Interviewer: An arginine on a loop marks one side of this site, with a hydrophobic patch on the other. The target is a polymerase nucleotidyl transferase domain-containing protein from Pseudomonadota.

Target sequence: MVRRIKTAELELRRRGVAHLSVFGSVAKGLERQDSDVDIAVDIEPGRSFSVIRMEDTRLMLEDVLGRPVDLGETSTLRPHIRESFEQDRVQVF

Starting minibinder: SEEEERERRKTLRVIAEFYARQEEKGREVNDPLKELRKQFPDSYDKALEQYKEIFEEVKEERRRR

Predicted complex (target, then binder):
Amino acid sequence: MVRRIKTAELELRRRGVAHLSVFGSVAKGLERQDSDVDIAVDIEPGRSFSVIRMEDTRLMLEDVLGRPVDLGETSTLRPHIRESFEQDRVQVF
Amino acid sequence: SEEEERERRKTLRVIAEFYARQEEKGREVNDPLKELRKQFPDSYDKALEQYKEIFEEVKEERRRR
Repeated sequence: MVRRIKTAELELRRRGVAHLSVFGSVAKGLERQDSDVDIAVDIEPGRSFSVIRMEDTRLMLEDVLGRPVDLGETSTLRPHIRESFEQDRVQVF
Repeated sequence: SEEEERERRKTLRVIAEFYARQEEKGREVNDPLKELRKQFPDSYDKALEQYKEIFEEVKEERRRR
């Protein structure tokens, strides 16, 4: 999973993604076969990242991983999830 | 134009699906009005009215999935 996302690192950076982490059940090794892959991204400072580009990026990641992806900015995580995220996430880049 | 209208509705639907998914996943929902101002600076009022209709349609469709 992490290796597959790494193959897309240059394209993700070209789109304006500065950092990408996997979190949630997949990062903890608790996922079911049909579980969404929870991914959080940070956008390069000074860049805008539209909802349209976010959705295109989500679809690209689904193609790369062959599984459903939930994608959003780290800043949209609920407050108590953010603490758990910082402890449990797997930062891909 | 008819093409502009079609493209606006298509874009609004992508935005509506995104925010509906965010609500389902329990993320903090960013203000969609800010995105509408970015995408449709010259037609914001029209885009907002269309968005409200499209968003309710999207939520209803997703409930039926």

How do they meet?

Designer: Every structure and outcome here comes from a model's assessment of the interface, not from measurement. The binder's first helix covers target Val51, Ile52 and Met54, the following loop reaches target Thr76 and Arg78, and the second helix returns to target Val51. Each mutant builds on the best design so far, the parent sequence.

Interviewer: What does G26S+R27L do in that loop?

Designer: Gly26 makes a backbone hydrogen bond to target Arg78, while Arg27 pairs with target Asp70 and hydrogen-bonds to Ile39 and Thr76. Predicted binding is reduced, and no reliable pose emerges. Losing either glycine's flexibility or arginine's polar contacts could be responsible.

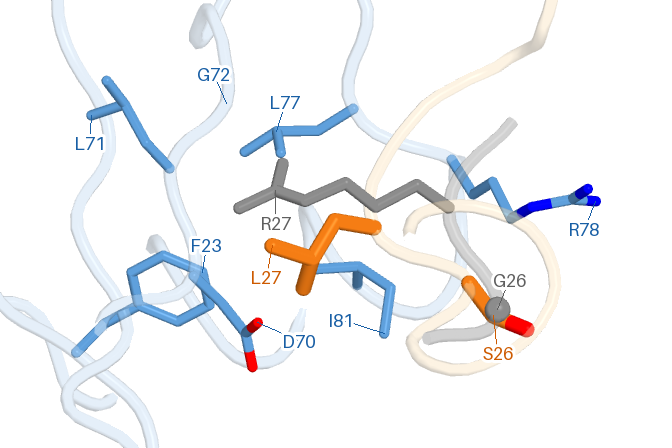
G26S+R27L near target Asp70 and Arg78, with old side chains gray, new ones orange and target residues blue. Only one of the repeated predictions is pictured each time, with dashes for its possible hydrogen bonds; the text follows the consensus of the predictions, so the two can differ.

Interviewer: And Y19M+R27N?

Designer: This changes Arg27 along with first-helix Tyr19, which rests on target Val51. The mutant ranks worse. Its placement is uncertain, so neither smaller side chain can be singled out.

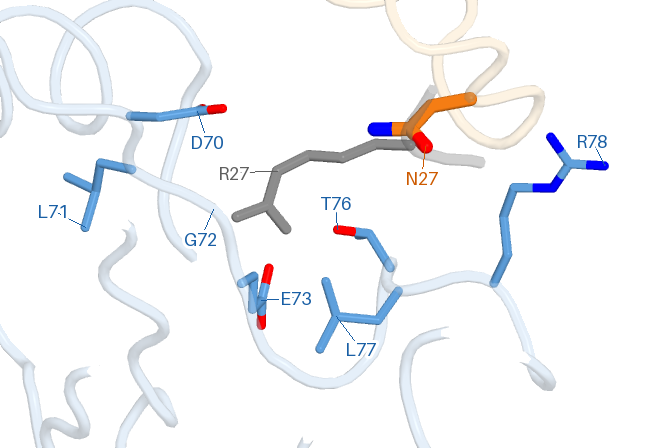
R27N beside target Asp70, Gly72 and Thr76.

Interviewer: What about V14I+D45E?

Designer: First-helix Val14 touches target Ile52 and Glu55; third-helix Asp45 has no lasting contact. Predicted binding is unchanged. So are the contacts, as suits conservative substitutions, and neither mutation is kept.

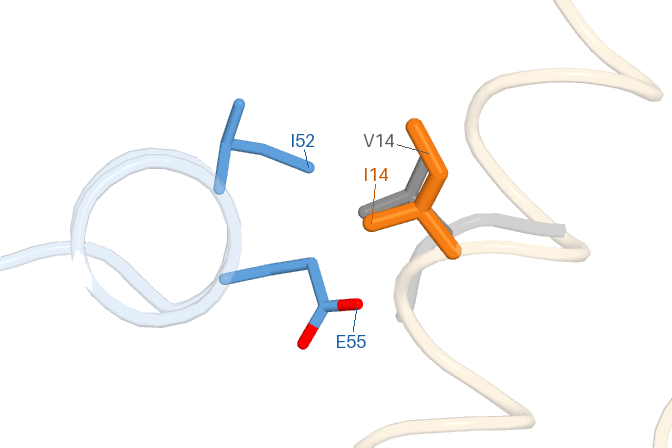
V14I beside target Ile52 and Glu55.

Interviewer: How does R21H+E28Q fare?

Designer: First-helix Arg21 lies against target Arg58 despite their like charges, and loop residue Glu28 meets target Thr76 and Arg78. The pair is predicted to destabilize the complex greatly. There is no dependable pose to show why.

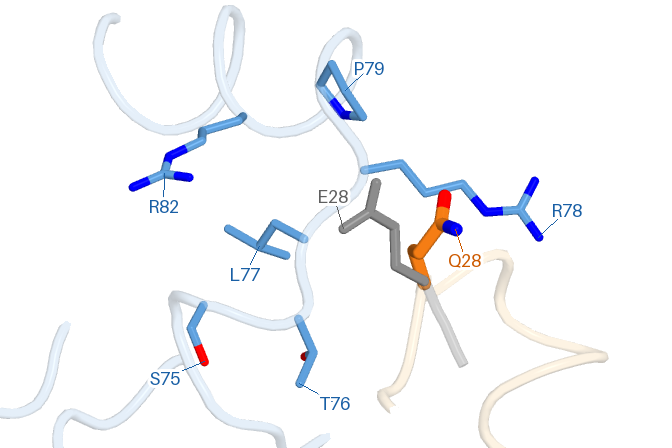
E28Q near target Thr76 and Arg78.

Interviewer: And R21D+K25H?

Designer: Besides Arg21, this replaces Lys25, which forms a salt bridge with target Asp36 and touches Asp70. It ranks far worse, with no settled pose. An acid facing target Arg58 looks attractive, but evidently does not suffice in this combination.

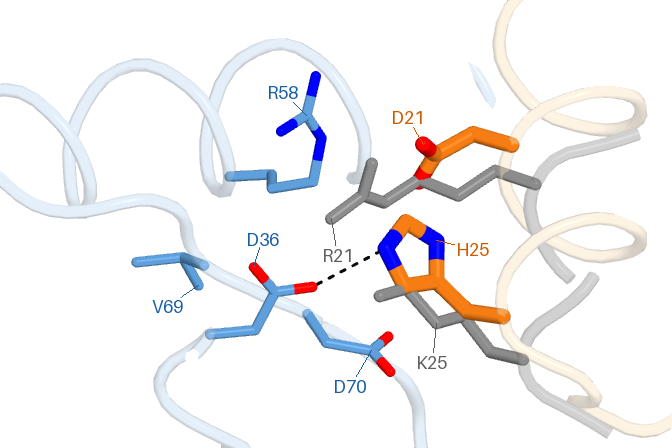
R21D+K25H near target Asp36, Arg58 and Asp70.

Interviewer: What happens with V14I+R27Y?

Designer: Val14 sits on target Ile52 and Glu55, and Arg27 holds its polar network around target Asp70. Predicted binding is improved, making this the parent sequence. Ile14 keeps the same partners, while Tyr27 lies against target Gly72, Thr76 and Leu77. Binder Lys25 now pairs with target Asp70, and binder Gly26 bonds backbone to backbone with target Arg78. Since V14I appeared in a neutral mutant, the ring's broad packing surface is the likelier cause.

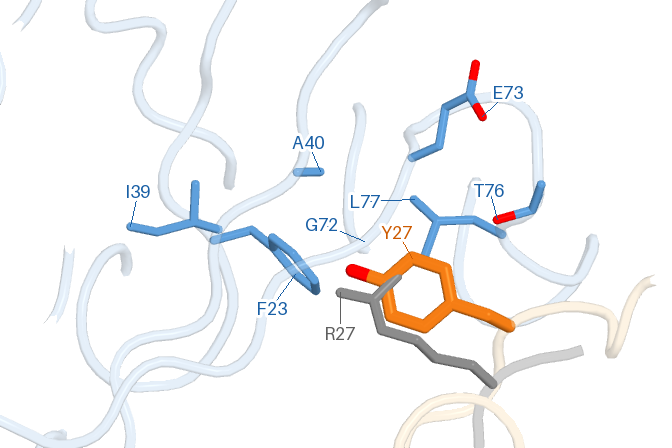
R27Y among target Gly72, Thr76 and Leu77.

Interviewer: What about E5D+Y27R?

Designer: First-helix Glu5 has no steady partner, and Tyr27 has the packing just described. The mutant is inferior by the score. Asp5 makes no lasting contact; Arg27 recovers its polar bonds, but the new Lys25 and Gly26 interactions disappear. That suggests tyrosine helps seat its neighbors.

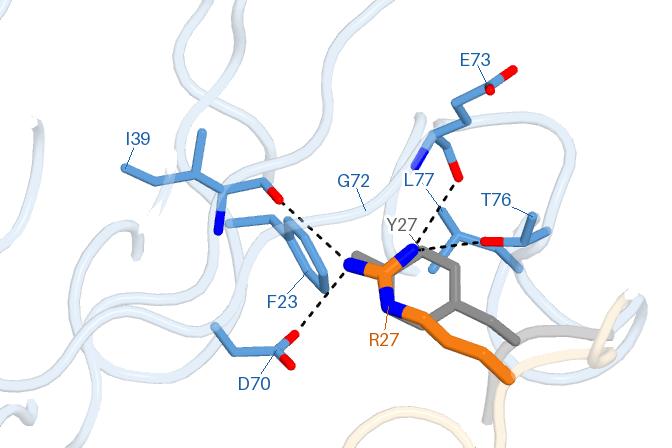
Y27R near target Ile39, Asp70 and Thr76.

Interviewer: And P32Q+K38R, in the second helix?

Designer: Pro32 has no stable target contact, and Lys38 only grazes target Ser50. This is expected to enhance affinity greatly, and both mutations carry forward. Arg38 settles against target Ser50, Gln32 stays off the interface, and binder Ile14 loses contact with target Glu55. Removing proline might steady the helix, but the contacts hardly explain so large a gain.

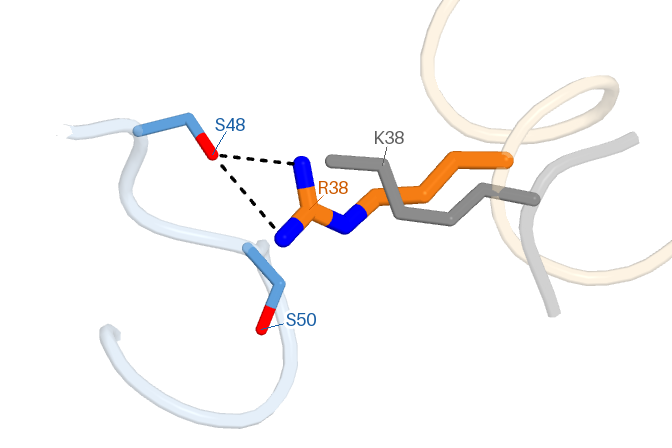
K38R beside target Ser48 and Ser50.

Interviewer: What does Y27D+R38T do?

Designer: It replaces the ring on target Gly72, Thr76 and Leu77, and the arginine on target Ser50. Predicted binding is sharply reduced, without a trustworthy pose. Both replacements offer less packing surface, and aspartate may also repel target Asp70.

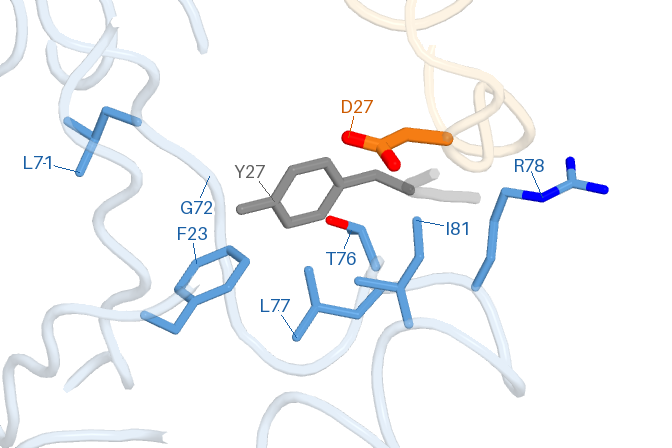
Y27D near target Gly72, Thr76 and Leu77.

Interviewer: And I15W+Y27N?

Designer: First-helix Ile15 touches target Val51, and Tyr27 has its usual partners. The mutant ranks far worse and cannot be placed reliably. Tryptophan might crowd the patch, or the missing tyrosine might account for it.

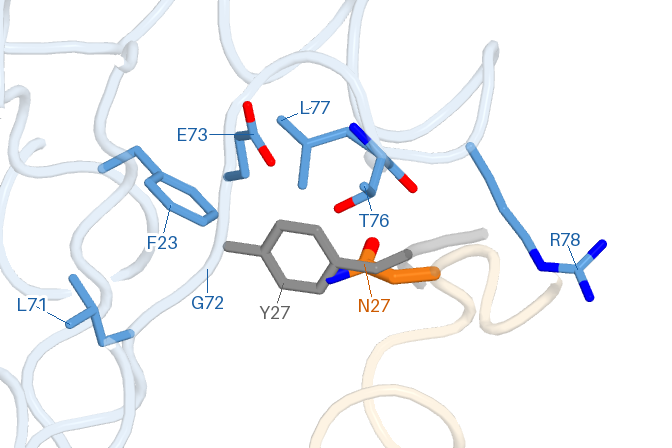
Y27N near target Gly72, Thr76 and Leu77.

Interviewer: What about shortening two acids, E23D+E28D?

Designer: First-helix Glu23 just brushes target Arg78, while Glu28 now forms a salt bridge with it and a backbone bond with target Thr76. The pair is predicted to stabilize the complex and joins the parent sequence. Asp23 takes over the bridge and adds a backbone hydrogen bond to that arginine, as does Tyr27. Asp28 keeps target Thr76, and Lys25 gains a bridge to target Asp36. The rearrangement around Arg78 plausibly explains the gain.

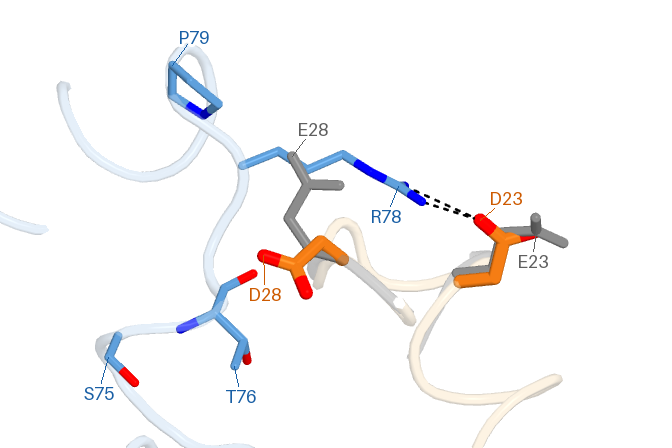
E23D+E28D near target Thr76 and Arg78.

Interviewer: How does Y27T+R38M compare?

Designer: Tyr27 now touches target Gly72, Glu73, Thr76, Leu77 and Arg78, and binder Arg38 rests on target Ser50. This mutant is far inferior by the score. Its pose is unresolved; threonine probably cannot cover the ring's footprint, though methionine may contribute.

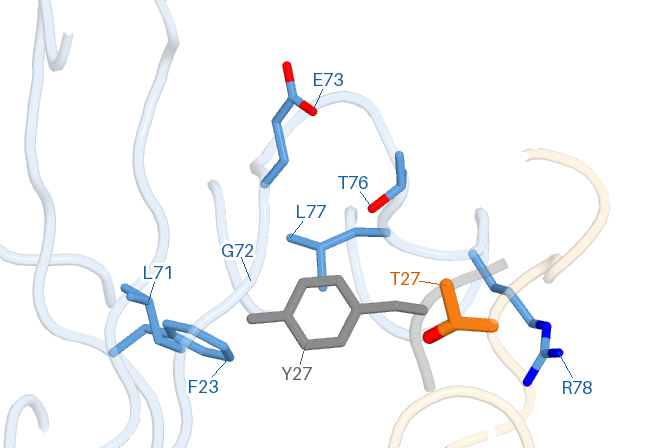
Y27T laid onto the parent's pose, near target Gly72 and Leu77.

Interviewer: And Y27R+D28T?

Designer: Tyr27 changes along with Asp28, both lying against target Thr76. This is expected to reduce affinity greatly. Arg27 retains much of the packing and bonds to the backbone of target Ile39 and Glu73. However, Thr28 keeps only its backbone bond, and Asp23 loses its hydrogen bond to target Arg78. New hydrogen bonds apparently need not make a better fit.

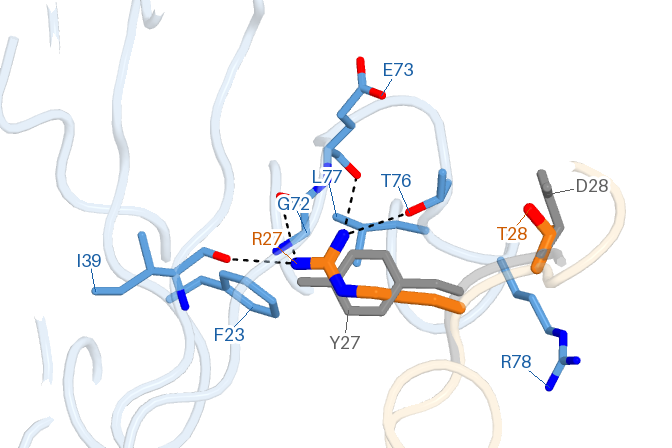
Y27R+D28T near target Ile39, Glu73 and Thr76.

Interviewer: What about D23E+Y27R?

Designer: Both old residues engage target Arg78. The mutant ranks far worse. Arg27 sits as in the previous mutant, Glu23 has no steady partner, and Lys25 loses its bridge to target Asp70. Arginine again seems a poor substitute for the ring, though it never changes alone.

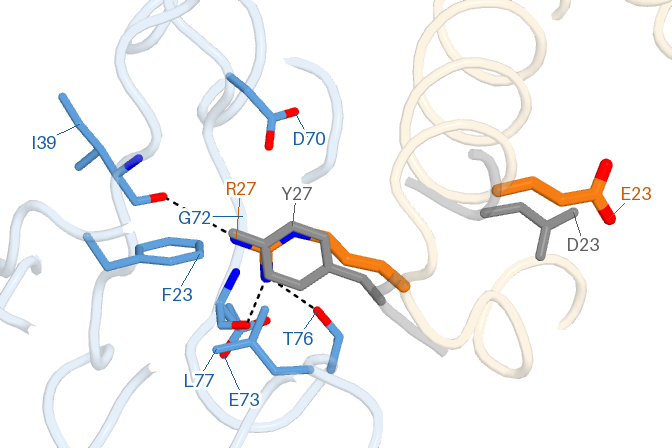
D23E+Y27R with target Ile39, Asp70 and Glu73.

Interviewer: And F18Y+Q22M, in the first helix?

Designer: Phe18 covers target Val51 and Met54, while Gln22 skims target Leu71, Gly72 and Glu73. It ranks about the same, so the parent sequence stays. Tyr18 keeps those partners, Met22 rests on target Leu71, and Lys25 trades target Asp36 for target Asp38. Either aromatic ring seems to serve.

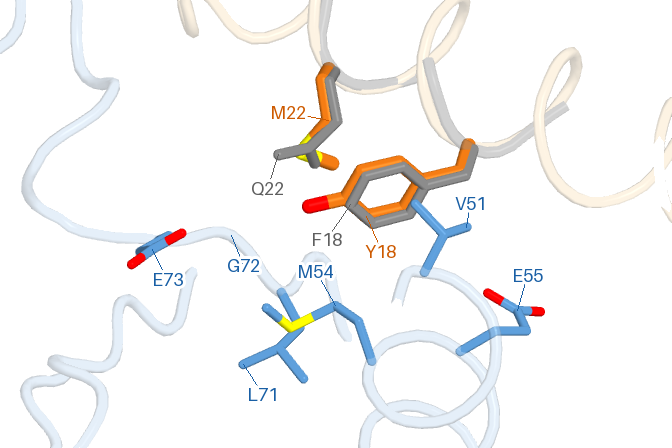
F18Y+Q22M near target Val51, Met54 and Leu71.

Interviewer: What does K25H+R38W do?

Designer: Lys25 bridges target Asp36 and Asp70, and binder Arg38 touches target Ser50. Predicted binding is essentially unchanged, and neither is kept. His25 hydrogen-bonds to target Asp70 and Trp38 leans on target Ser50, perhaps making up for the lost contacts.

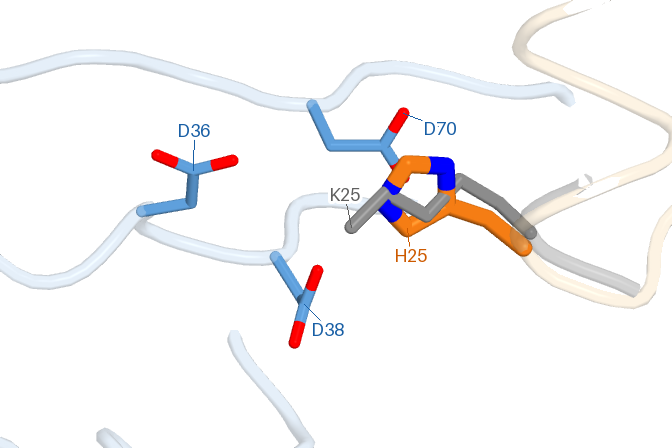
K25H near target Asp36, Asp38 and Asp70.

Interviewer: And D28E+R38K?

Designer: Asp28 meets target Thr76, and Arg38 target Ser50. The mutant is about level by the score and is not adopted. Glu28 regains its bridge to target Arg78, while Lys38 scarcely reaches target Ser50. Unless these reversions cancel out, P32Q and E23D may have mattered more than their partners in the earlier gains.

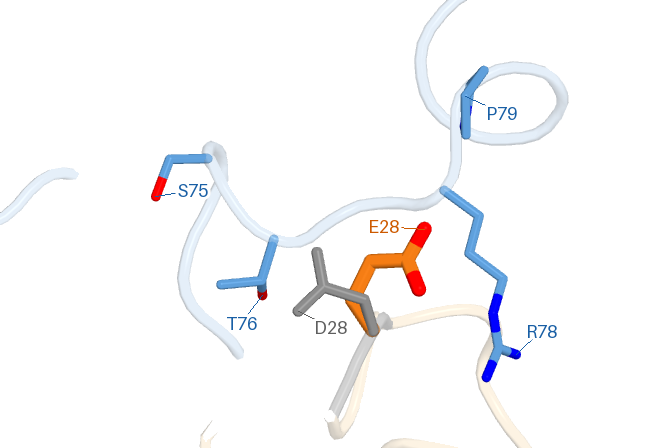
D28E beside target Thr76 and Arg78.

Interviewer: Which design ranks best overall?

Designer: The one carrying V14I+E23D+R27Y+E28D+P32Q+K38R, which ranks far better than the start and has a confidently predicted interface.

Final sequence: SEEEERERRKTLRIIAEFYARQDEKGYDVNDQLKELRRQFPDSYDKALEQYKEIFEEVKEERRRR

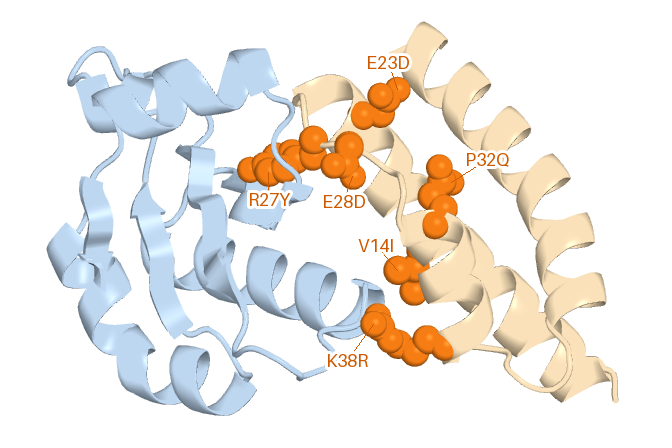
The final complex, with the target pale blue, the binder pale orange and side chains that differ from the start as orange spheres.

Interviewer: What does this target want from a binder?

Designer: The predictions favor tyrosine at binder position 27, against target Gly72, Thr76 and Leu77. Around it, the preferred design has Asp23 and the Gly26 backbone engaging target Arg78, either acid at 28 on target Thr76, and a hydrogen-bond donor at 25 facing target Asp70. Hydrophobic or aromatic side chains at binder positions 14, 15, 18 and 19 cover target Val51, Ile52 and Met54, with binder Glu35 bonding to that valine's backbone. Glutamine appears preferable to proline at 32, while 38 seems to accept arginine, lysine or tryptophan.

The predictions disfavor arginine or small polar residues at 27. Replacing Arg21, Tyr19 or Gly26, or putting tryptophan at 15, also calls for caution, although each was only seen alongside another mutation.